The starting design is a 71-residue minibinder that lays two helices against a largely hydrophobic surface of its target, bacterial signal peptidase I. All structures and binding effects here are computed, with nothing measured at the bench.

Target: MLFFYLVIYLFIGFCRYKVFKKAGREDAWAGFVPVYNAIVLSQIIKKPSWFFILFYVPFVFYYAYFVTGDKLGKGFGKGENSTVWGVIGLLTGLFVNMIAHAFGSDQFDSSAVPDETA

Starting design: SSKPIRKIFIIIKLAGQIDGLIEQIVLLLILREIEKRYPSPFIRRLREIVEESIEFVEKIIEKLEKELEND

Folding the sequences together gives this model.
């Protein structure tokens, strides 16, 4: 049981690592670090660093997953289809999103991510 | 009954919830440590919210695991 949970976490951690590396992060290893990966992700999608807290609030984390999936989709060149990736993020907790972006051929373009930092 | 498709969907949802649960447990441990050093009503409320989220996610995981066993 615990071993199965660890295997899942390490796999998705590797996917996050690849996504962060595509985003040009020097700290791509953050993909494996609980909590810190959410902070890095918030920065990649151009949200304030405190945005990561929303991933840990009941019901609110669905919104955070949607926004993150949508903005990552835009960064990976999905354009108007980024909303579909927002829905996928909401439904899977970003699980499918990280796999698809990590192993897909798309490159990350930070200028395509809307800048909503205050 | 489309058992293989339904099992795949259950497994995907379960994997996402497990990832989130691990994240929330680590945050809870961090908040407990912060609260010991810097007690405040704000930190206490954040810890309580994270505890509620953990309980919420644990129930989802339990439900999904039972659904997977029944298929």
């Amino acid at each position: 049981m615990l071993f199965f949970y660890l295997v899942i976490y390490l796999f998705i951690g590797f996917c996050r690592y690849k996504v962060f590396k595509k985003a040009g992060r020097e700290d791509a290893w953050a993909g494996f670090v609980p909590v810190y990966n959410a902070i890095v992700l918030s920065q990649i999608i151009k949200k304030p660093s405190w945005f990561f807290i929303l991933f840990y609030v009941p019901f609110v984390f669905y919104y955070a997953y949607f926004v993150t999936g949508d903005k990552l989709g835009k960064g990976f060149g999905k354009g108007e289809n980024s909303t579909v990736w927002g829905v996928i993020g909401l439904l899977t907790g970003l699980f499918v999103n990280m796999i698809a972006h990590a192993f897909g051929s798309d490159q990350f373009d930070s200028s395509a991510v809307p800048d909503e930092t205050a | 009954s489309s058992k293989p498709i339904r099992k795949i969907f259950i497994i995907i949802k379960l994997a996402g919830q497990i990832d989130g649960l691990i994240e929330q447990i680590v945050l809870l441990l961090i908040l407990r440590e912060i609260e010991k050093r810097y007690p405040s009503p704000f930190i206490r409320r954040l810890r309580e919210i994270v505890e509620e989220s953990i309980e919420f996610v644990e129930k989802i995981i339990e439900k999904l695991e039972k659904e997977l066993e029944n298929d």

Helix 1 makes most of the contacts. Among its nonpolar side chains sit D19, which forms a salt bridge with target R16, and E23, which hydrogen-bonds to several target groups. Helix 2 rests mainly on the target stretch from V57 to Y62. Each step mutates the reference, meaning the best design so far, and is compared with it.

## Step 1: E23→Y, E65→F

With E23→Y and E65→F, the design ranks lower than the start. E23 hydrogen-bonds to target Y9, N37, Y56 and the V35 backbone, and E65, on helix 2, to target Y5. Aromatic rings probably cannot reproduce those bonds, though the mutant has no reliable pose to inspect.

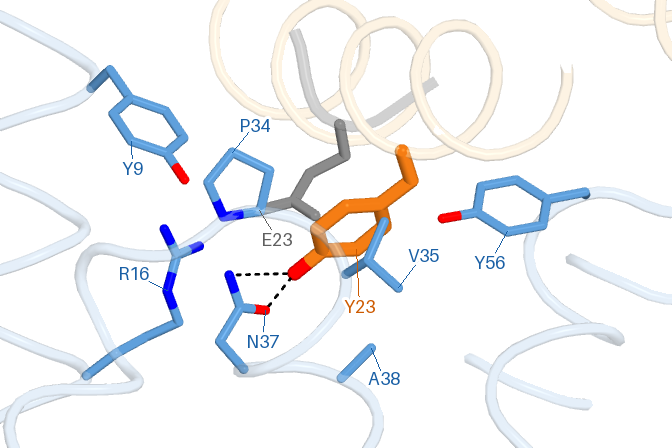
E23→Y near target Y9, N37 and Y56, with the old side chain gray, the new one orange and target residues blue. Only one of the repeated predictions is pictured each time, with dashes for its possible hydrogen bonds; the discussion ignores those that don't recur across predictions.

## Step 2: G16→S

G16→S scores about level with the reference and is not kept. On helix 1, glycine only grazes target T92 and F95, whereas serine bonds to the T92 backbone and rests against F95. Losses elsewhere may offset this: binder I12 leaves target T92, and binder F56 leaves target F59 and F61.

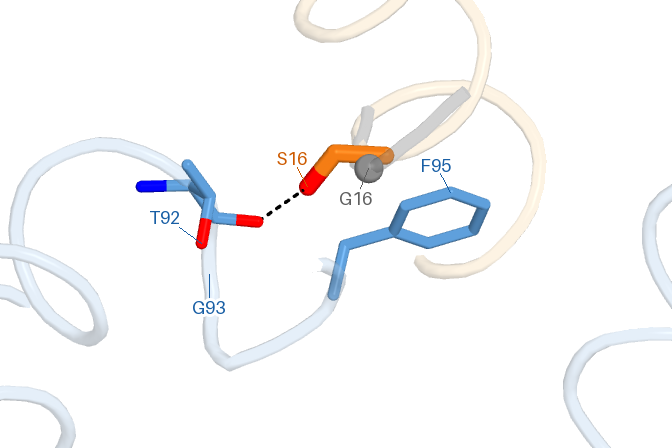
G16→S beside target T92, G93 and F95.

## Step 3: A15→I, I18→Y, V26→M

Together, A15→I, I18→Y and V26→M are predicted to weaken binding. The original helix 1 residues touch target F95, Y5 and P34, respectively. All three replacements are larger, so crowding is plausible, but the mutant cannot be placed with confidence.

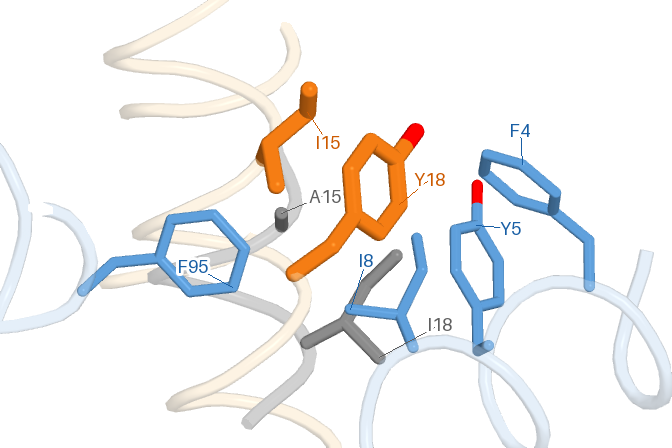
A15→I and I18→Y with target F4, Y5, I8 and F95.

## Step 4: I18→V, E23→W

The pair I18→V and E23→W scores below the reference. Valine shortens a side chain that meets target Y5, and tryptophan puts a bulky ring where glutamate bonds to target Y9, N37 and Y56. Either could hurt, and the new pose is too uncertain to say more.

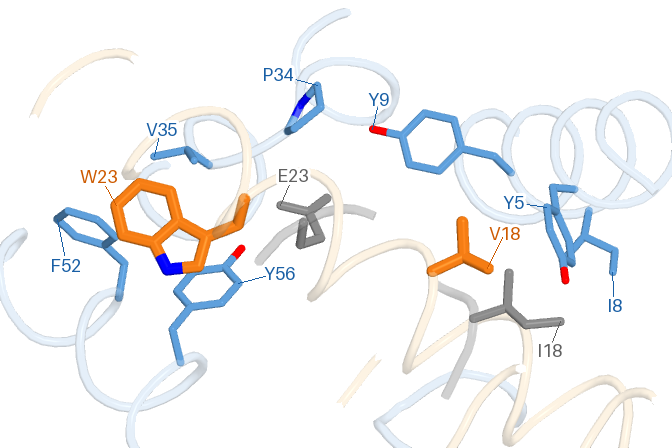
E23→W and I18→V near target Y5, Y9 and Y56.

## Step 5: I12→A, E23→Q

Combining I12→A with E23→Q ranks far higher, and this becomes the reference. Alanine reduces the packing against target T92 to a light touch. Q23 keeps the bonds to target N37 and the V35 backbone but gives up those to Y9 and Y56. A neutral amide may be easier to bury here than a charged carboxylate, although neither mutation is tested alone.

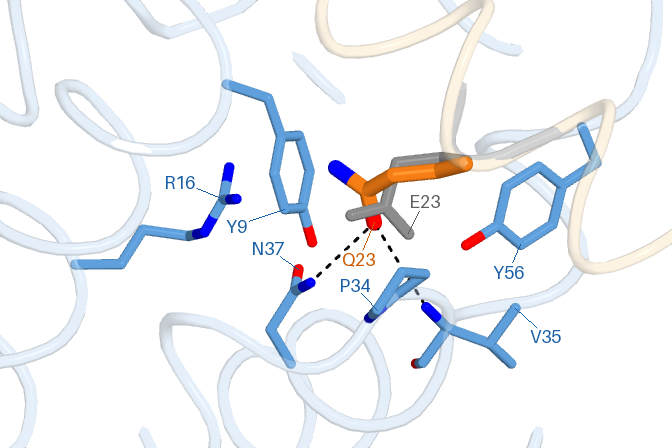
E23→Q among target Y9, P34, V35 and N37.

## Step 6: Q24→N, V57→T, I60→D

The variant with Q24→N, V57→T and I60→D ranks lower. The shorter N24 hardly reaches target Y56. On helix 2, T57 loses valine's contact with target F61, and D60 loses a faint one with target F61 and Y62. Polar groups are probably poor partners for this aromatic patch.

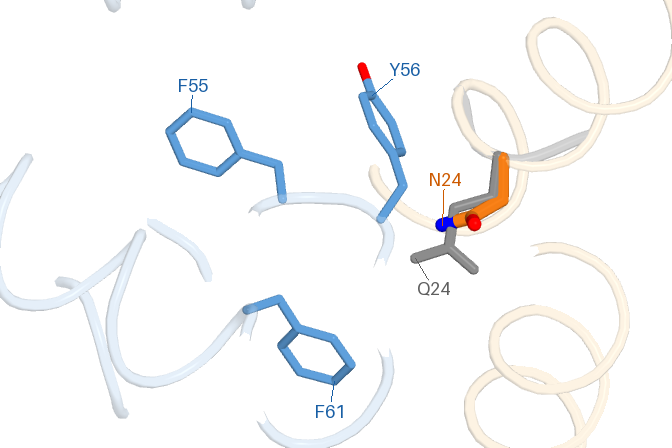
Q24→N with target F55, Y56 and F61.

## Step 7: D19→E, D71→N

Predicted binding is far weaker with D19→E and D71→N. D19 lies against target Y9 and I12 while pairing with target R16, whereas the binder's terminal D71 has no lasting contact. No dependable pose emerges, but position 19 is the likelier cause, which would mean that length matters even when charge is preserved.

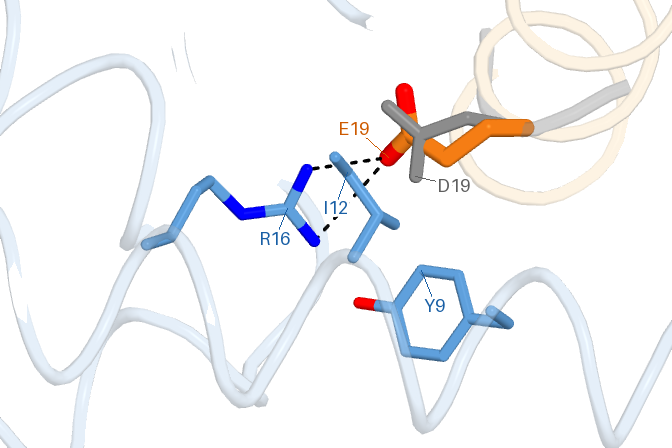
D19→E beside target Y9, I12 and R16.

## Step 8: L27→M

L27→M alone scores far above the reference and is carried forward. Both side chains reach from helix 1 to target V35 and Y56, but their neighbors change. Binder Q24 gains a bond to the target F55 backbone and binder I30 meets target V35, while binder Q23 loses its bond to that valine's backbone. Flexible, unbranched methionine may let the helix settle better.

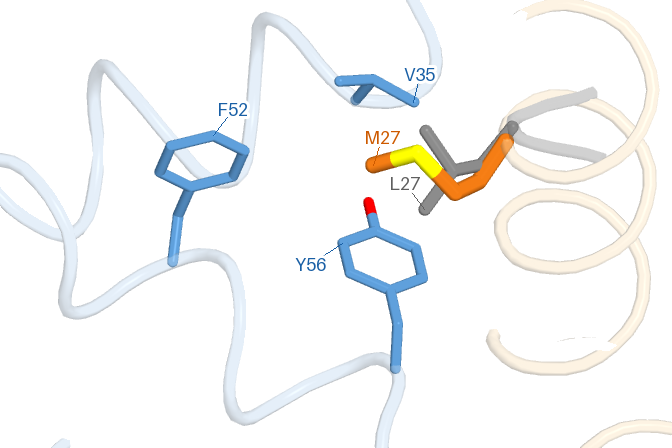
L27→M with target V35, F52 and Y56.

## Step 9: I22→T, M27→I

I22→T with M27→I ranks far lower. The smaller, more polar T22 keeps target Y9 but loses Y5. I27 still touches target V35 and Y56, yet binder I30 no longer reaches V35. Thinner hydrophobic packing at either site could account for the drop.

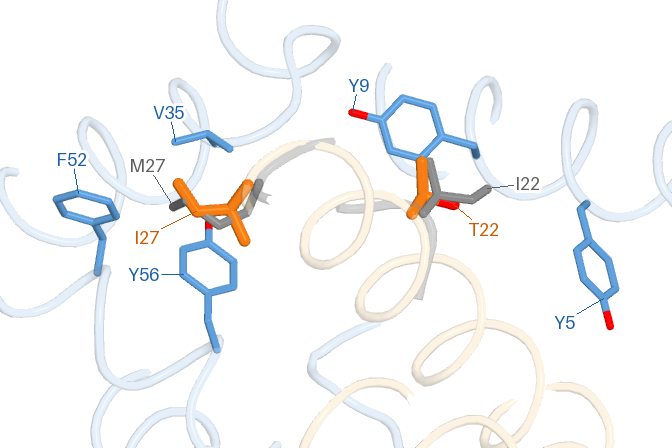
M27→I and I22→T near target Y5, Y9, V35 and Y56.

## Step 10: G16→N, S53→R, F56→Y

A design carrying G16→N, S53→R and F56→Y is predicted to bind far more weakly. N16 adds a bond to the target T92 backbone, but both helix 2 positions disengage: 53 from target P58, and 56 from target P58, F59, F61 and Y62. This patch may have no room for a long charged chain or an added hydroxyl.

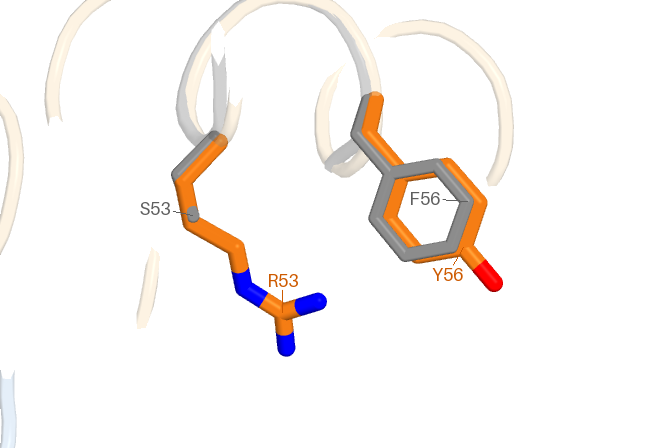
F56→Y and S53→R, with the old binder overlaid on the new pose.

## Step 11: F9→H, I22→L, M27→I

The combination of F9→H, I22→L and M27→I falls far below the reference. Histidine puts a polar ring where binder F9 meets target L91. The other two alter side-chain branching, at 22 against target Y5 and Y9 and at 27 against target V35 and Y56. Without a trustworthy pose, the cause stays open.

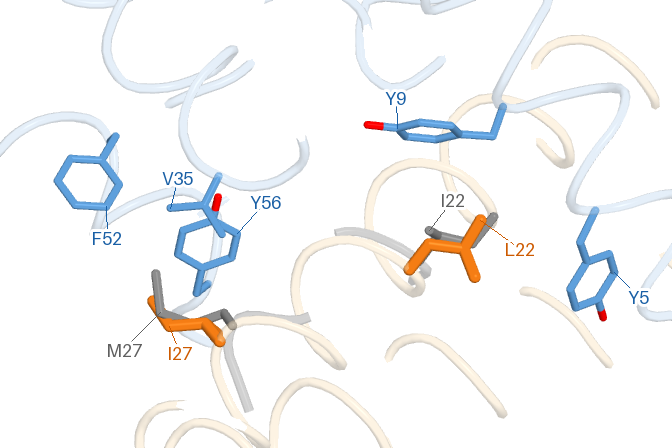
M27→I and I22→L with target Y5, Y9, V35 and Y56.

## Step 12: F9→L, Q17→H, L46→F

With F9→L, Q17→H and L46→F, the binder is predicted to bind more tightly, and all three enter the reference. H17 turns a glancing contact into a hydrogen bond with target Y62. On helix 2, F46 reaches target I53 and Y56, where leucine has no steady partner. L9 lets go of target L91, but binder K13 takes over there and binder A12 settles onto target T92. The two new rings plausibly help, though the credit cannot be divided.

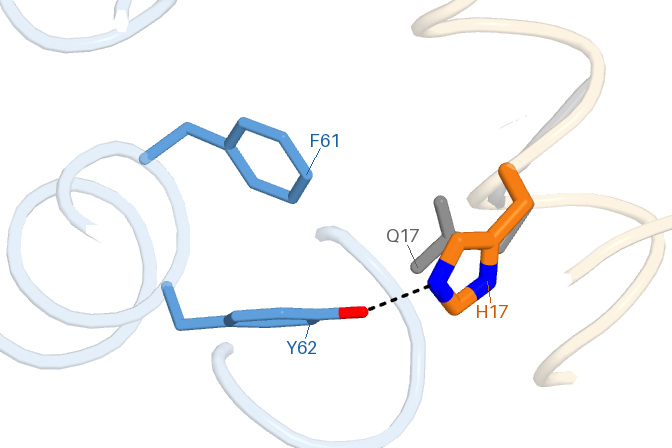
Q17→H beside target F61 and Y62.

## Step 13: I22→F, M27→V

I22→F plus M27→V ranks lower. F22 stays on target Y9 but trades target Y5 for L6, and the short V27 loses target V35. Binder Q24 and F46 also stop packing against target Y56, suggesting a looser fit around that ring.

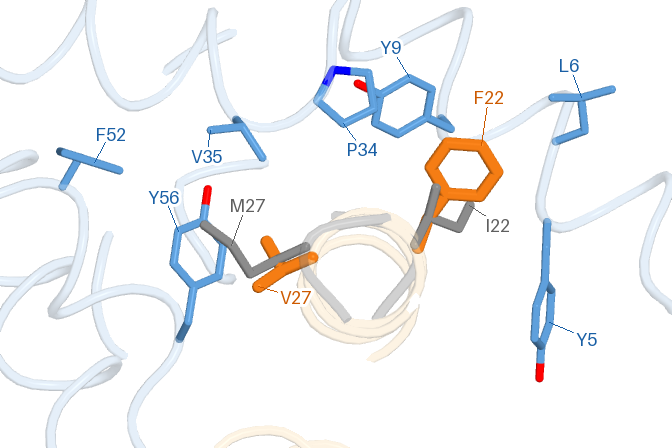
I22→F and M27→V near target Y5, L6, Y9, V35 and Y56.

## Step 14: G16→E

On its own, G16→E scores far below the reference. Glutamate contacts target T92 and G93 and bonds to the G93 backbone. However, binder A12 and K13 lose target T92 and L91, and binder Q24 loses its backbone bond. Since serine is tolerated, the likely problem is wedging a larger, charged group against an uncharged surface.

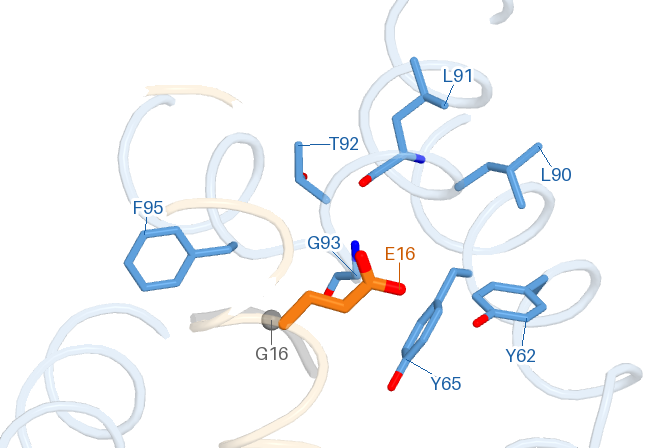
G16→E with target L91, T92, G93 and F95.

## Step 15: M27→L, S53→L

Pairing M27→L with S53→L ranks far lower. L27 retains target V35 and Y56, and L53 adds target Y56 and F61 to its P58 contact. Meanwhile, binder I18 loses target I8, binder F46 loses target Y56, and the bond from Q24 to target F55 disappears. Undoing step 8 probably contributes, so the effect of L53 itself is unclear.

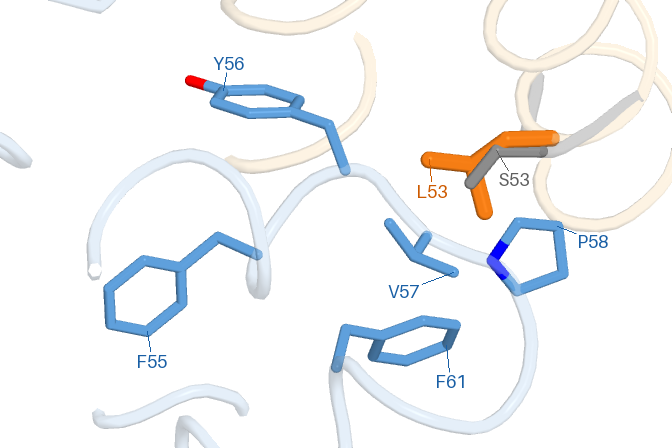
S53→L near target Y56, P58 and F61.

## Step 16: K13→Y, Q24→L

K13→Y and Q24→L give much weaker predicted binding. They keep their packing partners, target L91 and Y56 respectively, but leucine's side chain cannot hydrogen-bond to the target F55 backbone. That may matter, as may the packing lost at binder A12, I18 and Q23.

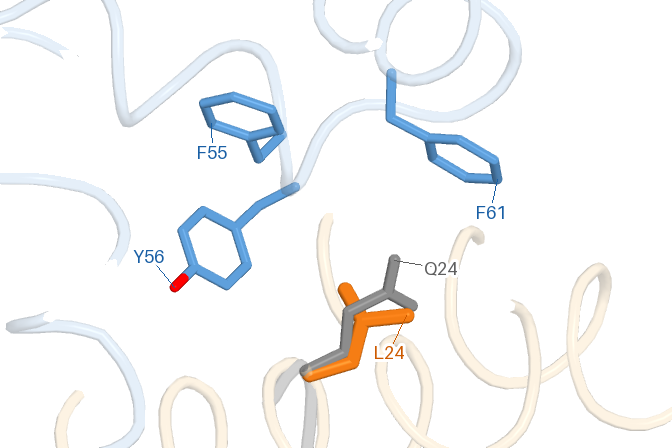
Q24→L beside target F55, Y56 and F61.

## Step 17: M27→L, E52→A, D71→N

The set M27→L, E52→A and D71→N scores below the reference. Position 52 on helix 2 only skims target P58 either way, and 71 stays free. L27 keeps target V35 and Y56, but binder F46 again loses Y56, which points tentatively to the missing methionine.

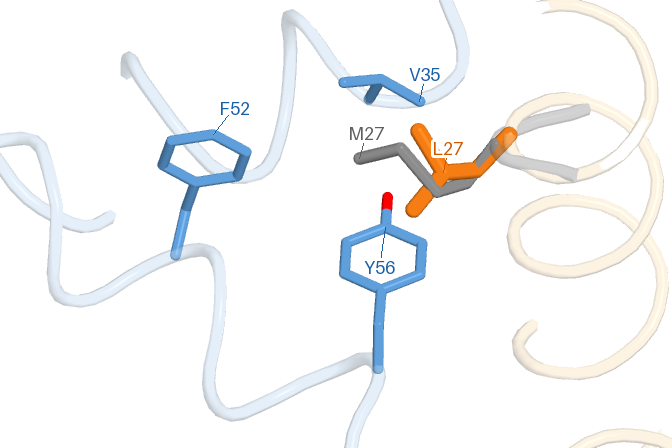
M27→L with target V35, F52 and Y56.

## Step 18: I49→V

I49→V leaves the ranking essentially unchanged and is not adopted. Both side chains sit against target V57 from helix 2, so isoleucine's extra carbon seems dispensable.

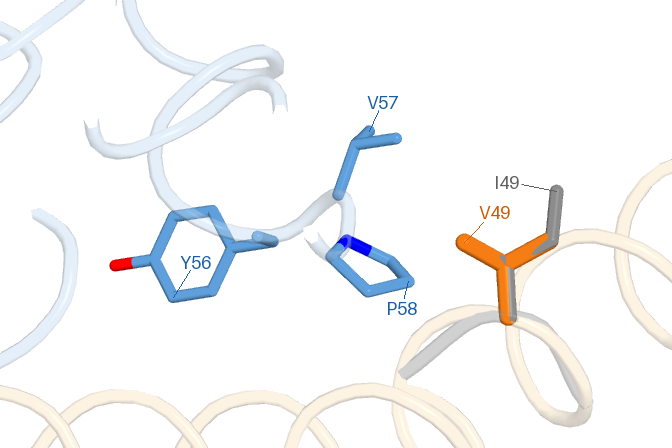
I49→V near target Y56, V57 and P58.

## The final design and what the target wants

The best design is the one from step 12, which ranks far above the start and has a confidently predicted interface. It carries F9→L, I12→A, Q17→H, E23→Q, L27→M and L46→F.

Final design: SSKPIRKILIIAKLAGHIDGLIQQIVMLLILREIEKRYPSPFIRRFREIVEESIEFVEKIIEKLEKELEND

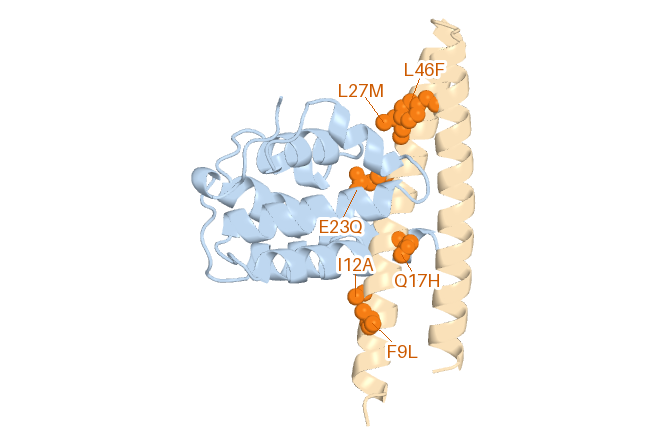
The final complex, with the target pale blue, the binder pale orange and side chains that differ from the start as orange spheres.

On helix 1, the predictions favor methionine at 27 against target V35 and Y56, the only gain traced to a single mutation. They also favor isoleucines at 18 and 22 against target Y5, I8 and Y9, and glycine or serine at 16. The preferred polar residues have specific partners: aspartate at 19 for target R16, glutamines at 23 and 24 for target N37 and the F55 backbone, and histidine at 17 for target Y62.

On helix 2, they favor phenylalanine at 46 for target I53 and Y56, and another at 56 for target F59, F61 and Y62. These are supported by isoleucine or valine at 49, a small residue at 53 and a nonpolar one at 57.

The clearest thing to avoid is glutamate at 16. Designs with aromatics at 23, branched residues at 27 or more polar groups facing target F61 also rank lower, though most of that evidence comes from combined mutations. An added local contact can come with losses elsewhere, so judge each mutation across the whole interface.